Scientist: A phenylalanine on a loop of the target lies within reach of two binder helices. The target is the CRISPR-associated endoribonuclease Cas2, from the Terrabacteria group, and the design is a 94-residue minibinder.

Target sequence: MIYEFMRLVIFFDLPMTTKKEKRVYSRFRKYLIKNGYMMMQYSVYCKIFPNRDAAVKHVSILRKNVPNDGQIRLLMVTEKQYSKIEIIVGGKSNQEKIINSESFIKL

Starting binder: SLDELISRFDYGVEHYKSSGYKDKKILRKELKKARKYAKEALEAGEKNEAVYKLLHEQVDHTLKQLKDPDEDPQVILEGLDIVRAALAKIQADQ

In silico complex, binder last:
């Protein structure tokens, strides 16, 4: 049995000038988090799937829940391809690291 | 051992479900063990680094979700399915 884990990466650039636009941005970001996405960096989120069929089915649902303004791009890669991402500048996000500062701060 | 880790993880998932998604203590304990297992495998330079990285990342994410009392149990269950599939992949590769 061969598992081919897939990673869906979503990139978005939404307008944030008006109050309504900021609410749309906030709602979409919350939608992604509620649906199990992890933040890689500002406005770049990803989600792991056990196989391609699961990822494709999720994309169909996602298309019904995206805002109509700005730009939104999807990239589906194998987890092997995703694991080859090089961090050229900076470091992993807090969601990518084992250390979660929110948990420690609340004490 | 990996077999014991999987068996305990499966128990933790079933306990979480049978409690009506209310008792997270056992599940969190077994997830932390899976995270440690993945971390140690990565530090030891085990082959198939990608599956161990995926396991570590998903377990860590699920542990964070379990801390939020408002988190949807169905999203947590999806994450647990990913963890289980990663453990099965590791087991099959051994």
């Amino acid at each position: 049995m061969i598992y081919e884990f897939m990673r869906l990466v979503i990139f978005f650039d939404l307008p944030m000038t008006t109050k309504k636009e900021k609410r749309v941005y906030s709602r979409f970001r919350k939608y992604l988090i509620k649906n199990g996405y992890m933040m890689m960096q500002y406005s770049v989120y990803c989600k792991i799937f056990p196989n391609r069929d699961a990822a494709v089915k999720h994309v169909s649902i996602l298309r019904k829940n995206v805002p109509n303004d700005g730009q939104i791009r999807l990239l589906m890669v194998t987890e092997k391809q995703y694991s080859k991402i090089e961090i050229i500048v900076g470091g992993k996000s807090n969601q990518e690291k084992i250390i979660n500062s929110e948990s420690f701060i609340k004490l | 051992s990996l077999d014991e880790l999987i068996s305990r993880f499966d128990y933790g998932v079933e306990h979480y479900k049978s409690s009506g998604y209310k008792d997270k203590k056992i599940l969190r304990k077994e997830l932390k063990k899976a995270r440690k297992y993945a971390k140690e495998a990565l530090e030891a330079g085990e082959k198939n680094e990608a599956v161990y990285k995926l396991l570590h990342e998903q377990v860590d994410h699920t542990l964070k979700q379990l801390k939020d009392p408002d988190e949807d149990p169905q999203v947590i269950l999806e994450g647990l399915d990913i963890v289980r599939a990663a453990l099965a992949k590791i087991q099959a590769d051994q």

Colleague: That is the target's Phe5, met by the binder's Leu54 on helix 3 and Ala85 on helix 4. All the structures and outcomes here are computed, and none is measured.

Scientist: The first step is E71F, in a binder loop. Should it be avoided?

Colleague: No, predicted binding improves greatly, and it enters the working design. Glu71 only grazes the target's Ile33 and Lys34, whereas Phe71 rests against Lys34. The ring probably suits the hydrocarbon stretch of that lysine's side chain.

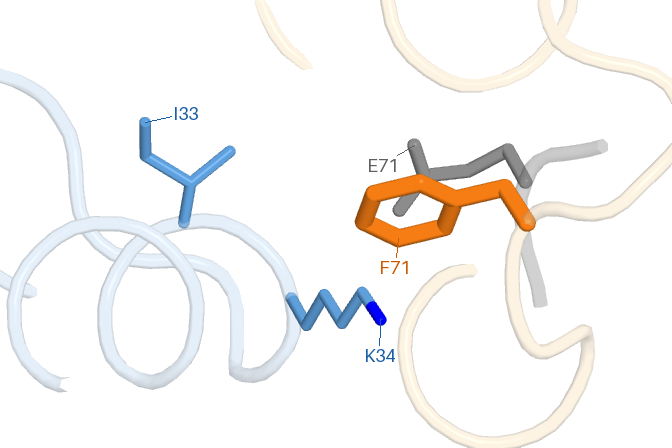
E71F beside the target's Ile33 and Lys34, with the old side chain gray, the new one orange and target residues blue. Dashes in these pictures mark polar contacts in a single prediction; the discussion ignores those that don't recur across predictions.

Scientist: Would I82F, on helix 4, compromise the binder's hold?

Colleague: Yes, the modelled hold is much weaker, so Ile82 stays. Isoleucine sits against the target's Ile48, Phe49 and Pro50. Phenylalanine reaches Phe5 as well, but the binder shifts. Although contacts form elsewhere, its Ala85 leaves the target's Phe5, its Lys53 leaves Ile98, and its Lys64 loses a hydrogen bond to the Asn94 backbone. The ring seems too bulky here.

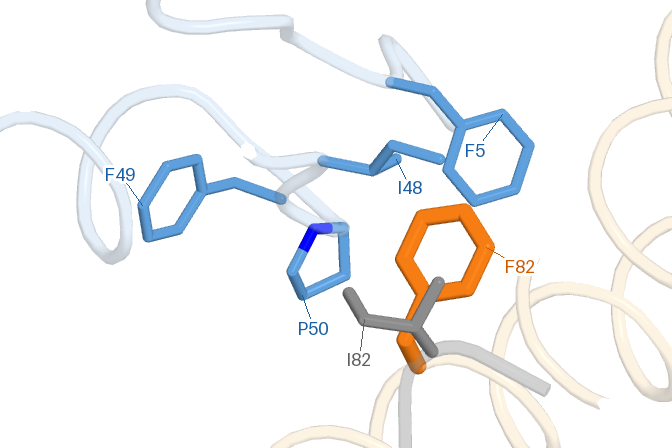
I82F with the target's Phe5, Ile48, Phe49 and Pro50.

Scientist: Does H61Y, on helix 3, make it bind better?

Colleague: No, it is predicted to bind worse, and His61 remains. Histidine touches the target's Met38 and hydrogen-bonds to the Gly36 backbone. Tyrosine lies across Gly36, Tyr37 and Met38, bonding to the Tyr37 backbone instead. The binder's Lys53 and Lys64 again lose their partners, so fitting the larger ring may cost contacts elsewhere.

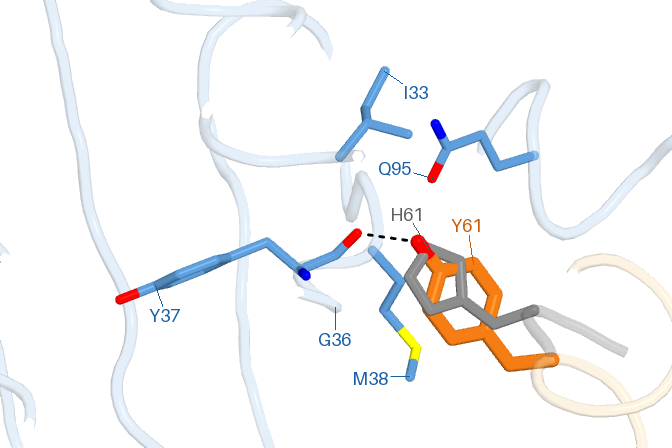
H61Y with target residues including Gly36, Tyr37 and Met38.

Scientist: Is Q58N, on the same helix, one to avoid?

Colleague: Yes, computed binding drops, so Gln58 is kept. Either amide only brushes the target's Ile48, which explains little. The binder's His61 does lose its hydrogen bond to the target's Gly36, suggesting an indirect effect.

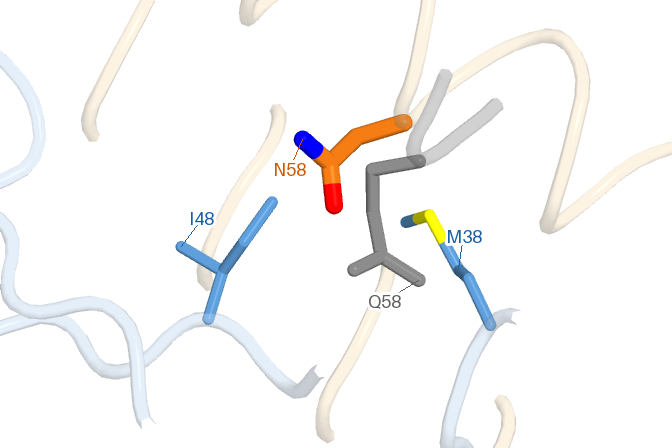
Q58N near the target's Met38 and Ile48.

Scientist: Would K89R, on helix 4, loosen the hold?

Colleague: Unlikely; the predicted hold is about the same, and Lys89 stays. Lysine lies against the target's Tyr3, while arginine skims Tyr3 and Phe5. One long, positive side chain appears to serve as well as the other.

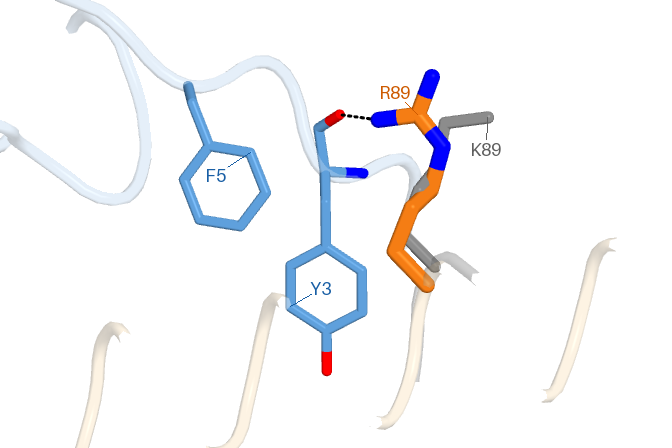
K89R beside the target's Tyr3 and Phe5.

Scientist: Quick question: does E43A, on helix 2, improve binding?

Colleague: No, modelled binding hardly changes, and the substitution is left out. Neither residue makes lasting contact with the target. The binder's Lys53 parts from the target's Ile98, at no evident cost.

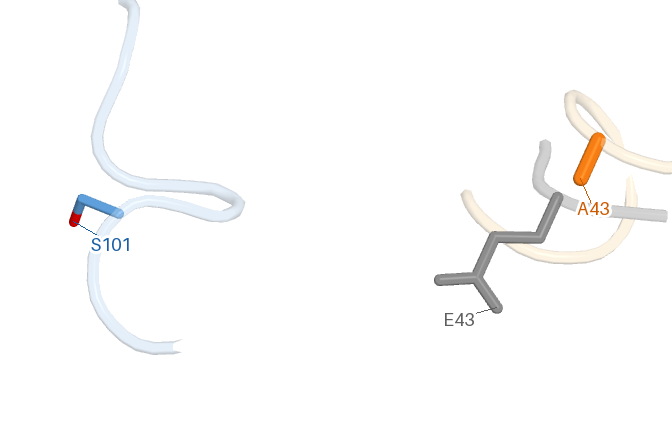
E43A with the target's Ser101.

Scientist: Should A50I, on helix 3, be avoided?

Colleague: No, it boosts predicted binding and joins E71F in the working design. Ala50 scarcely reaches the target's Ser83, but Ile50 settles against Glu79, Lys80 and Ser83 on a target helix. It probably fills spare room beside the carbon portions of those polar side chains.

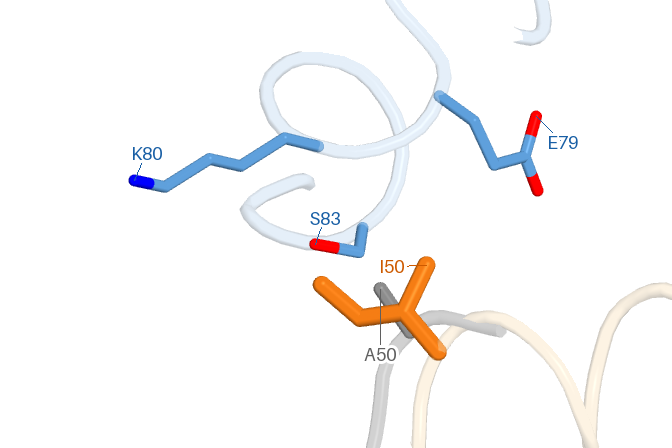
A50I beside the target's Glu79, Lys80 and Ser83.

Scientist: Would K53R, a turn further along, weaken the grip?

Colleague: Probably not; the computed grip is much the same, and Lys53 remains. Lysine touches the target's Ile98, while arginine finds no stable partner, which again suggests that this contact matters little.

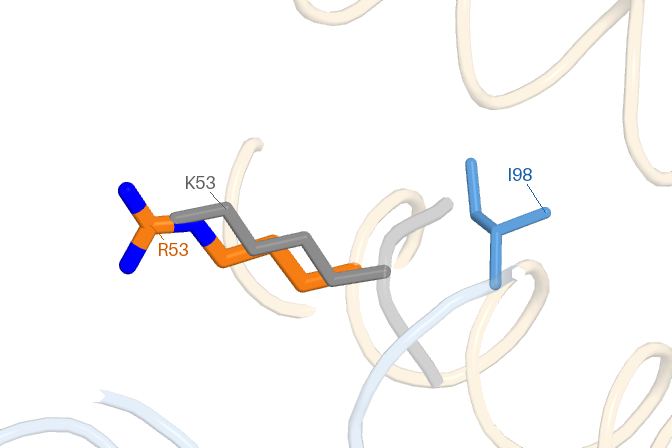
K53R near the target's Ile98.

Scientist: Does I50M make it bind better?

Colleague: No, predicted binding stays about level, so Ile50 is retained. Methionine keeps the contacts with the target's Glu79 and Lys80 but gives up Ser83, while the binder's His56 picks up the target's Ile99. Either sizeable nonpolar side chain seems adequate.

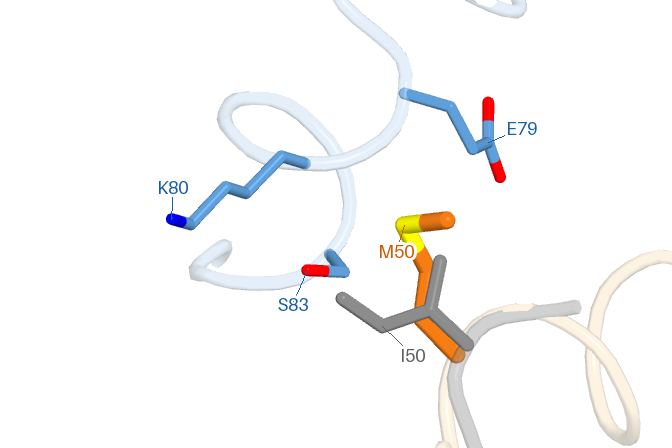
I50M with the target's Glu79, Lys80 and Ser83.

Scientist: Should H61Q be avoided?

Colleague: Not necessarily; it is predicted to be neutral, and His61 stays. Glutamine preserves the contact with the target's Met38 and the hydrogen bond to the Gly36 backbone, and adds a bond to the Tyr37 backbone. Keeping the Gly36 bond may be what separates it from tyrosine.

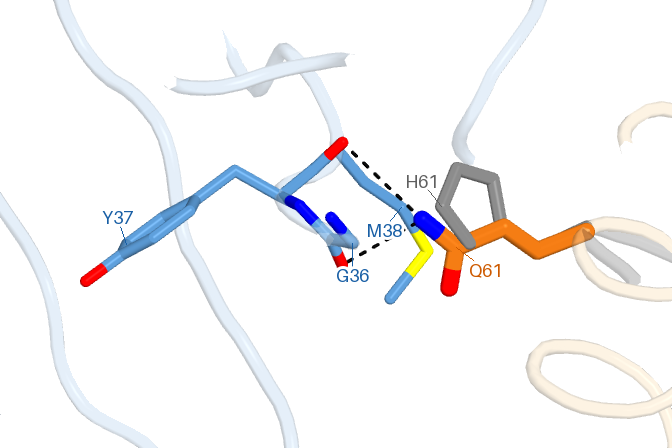
H61Q beside the target's Gly36, Tyr37 and Met38.

Scientist: Would E30Q, on helix 2, compromise the hold?

Colleague: Unlikely; the expected hold is similar, and Glu30 remains. Neither side chain engages the target consistently, so removing the charge presumably changes little at the interface.

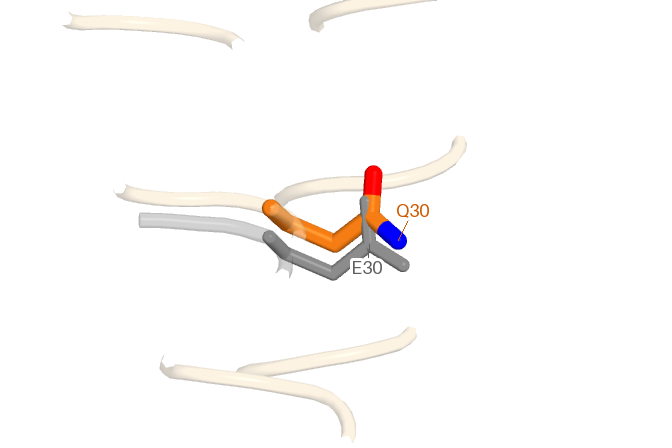
E30Q, with no target residue close enough to be drawn.

Scientist: Does K89Y strengthen binding?

Colleague: No, computed binding is about the same, so the working design keeps Lys89. Tyrosine extends lysine's contact with the target's Tyr3 to Phe5 as well. With lysine, arginine and tyrosine all comparable, the position looks tolerant.

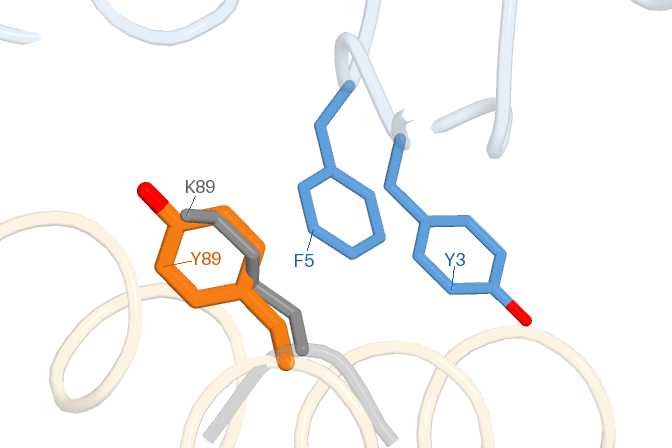
K89Y with the target's Tyr3 and Phe5.

Scientist: Is F71R one to avoid?

Colleague: Yes, predicted binding falls, and Phe71 stays. The ring leans on the target's Lys34, which arginine only grazes, perhaps because both are positive. A new salt bridge from the binder's Asp68 to that lysine apparently fails to compensate.

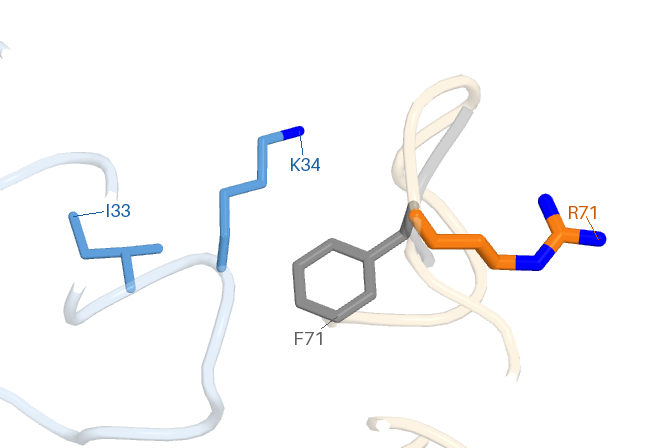
F71R near the target's Ile33 and Lys34.

Scientist: Would I50K loosen the hold?

Colleague: Yes, the modelled hold weakens, so Ile50 remains. Lysine still meets the target's Lys80 and Ser83 but loses Glu79, despite their opposite charges. A positive group near Lys80 plausibly fits less well than nonpolar isoleucine or methionine.

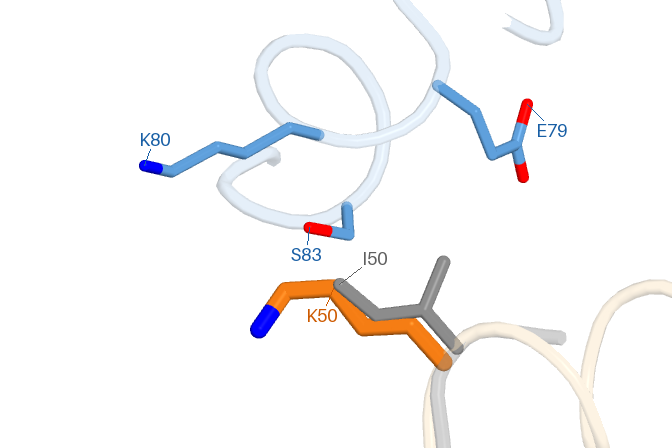
I50K beside the target's Glu79, Lys80 and Ser83.

Scientist: Does A86L, on helix 4, make it bind better?

Colleague: No, it is predicted to bind far worse, and Ala86 is kept. Leucine presses against the target's Phe5, which alanine only brushes. The binder's His56 gains the target's Ile99, but its Ile82 loses Phe49 and its Lys89 loses Tyr3. The added bulk may prop helix 4 away from the surface.

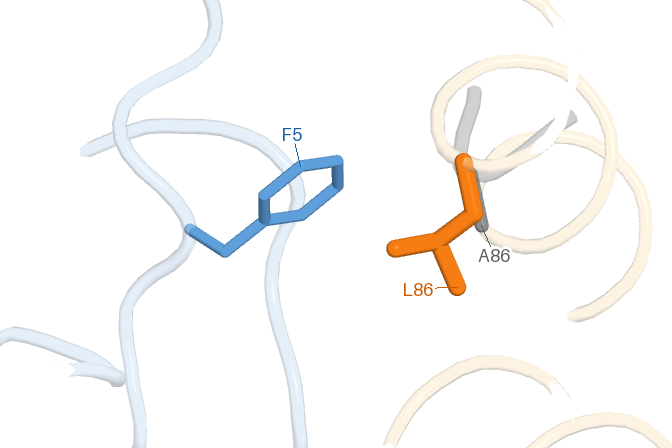
A86L with the target's Phe5.

Scientist: Should I82V be avoided?

Colleague: No, computed binding rises, and it enters the working design. Valine gives up isoleucine's contact with the target's Pro50 but keeps Ile48 and Phe49, and the binder's Ala86 now rests on Phe5. A smaller side chain may let the helix seat more closely, which would also fit the large loss with phenylalanine.

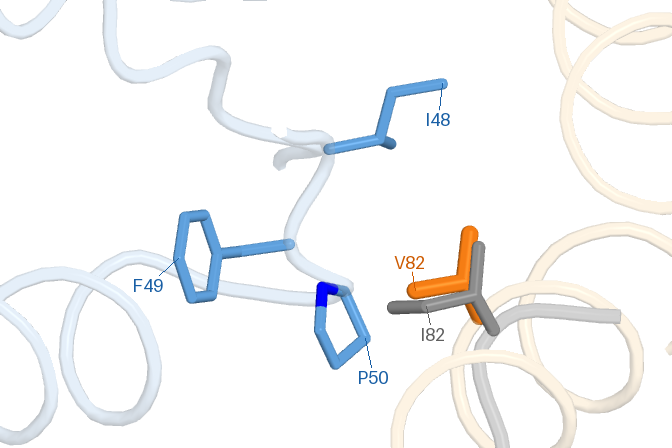
I82V beside the target's Ile48, Phe49 and Pro50.

Scientist: Which design ranks best overall?

Colleague: E71F+A50I+I82V, which ranks far above the start in predicted binding and has a confidently modelled interface.

Final binder: SLDELISRFDYGVEHYKSSGYKDKKILRKELKKARKYAKEALEAGEKNEIVYKLLHEQVDHTLKQLKDPDFDPQVILEGLDVVRAALAKIQADQ

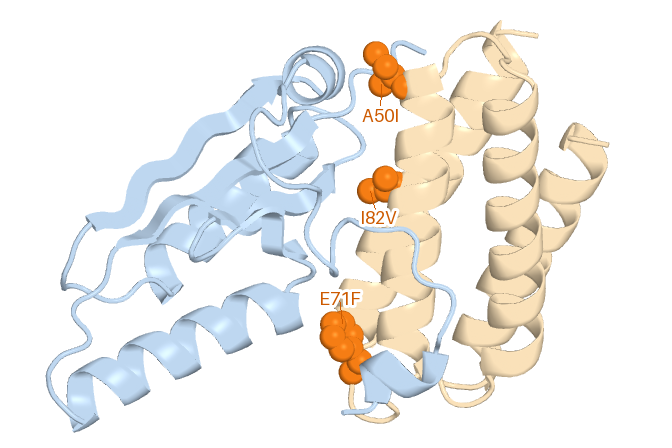
The whole final complex, with the target pale blue, the binder pale orange and the side chains of E71F+A50I+I82V as orange spheres.

Scientist: So what does this target want from a binder?

Colleague: The predictions favor compact nonpolar side chains where helix 4 meets the target's Tyr3, Phe5, Ile48 and Phe49: valine at binder position 82 and alanine at 86. Elsewhere on the binder they favor phenylalanine at 71, against the target's Lys34, and isoleucine or methionine at 50, against its Lys80. At 61 they favor histidine or glutamine, which hydrogen-bond to the target's Gly36 backbone.

The modelled interface also includes salt bridges from the binder's Glu57 and Glu78 to the target's Arg7 and Lys47, respectively, and contacts from the binder's Leu54, His56, Val75, Ala85 and Ala88, though no step tests these. Binder positions 30, 43, 53 and 89 tolerate the substitutions tried.

The predictions weigh against arginine or glutamate at 71, lysine or alanine at 50, tyrosine at 61 and asparagine at 58, and most heavily against extra bulk at 82 or 86.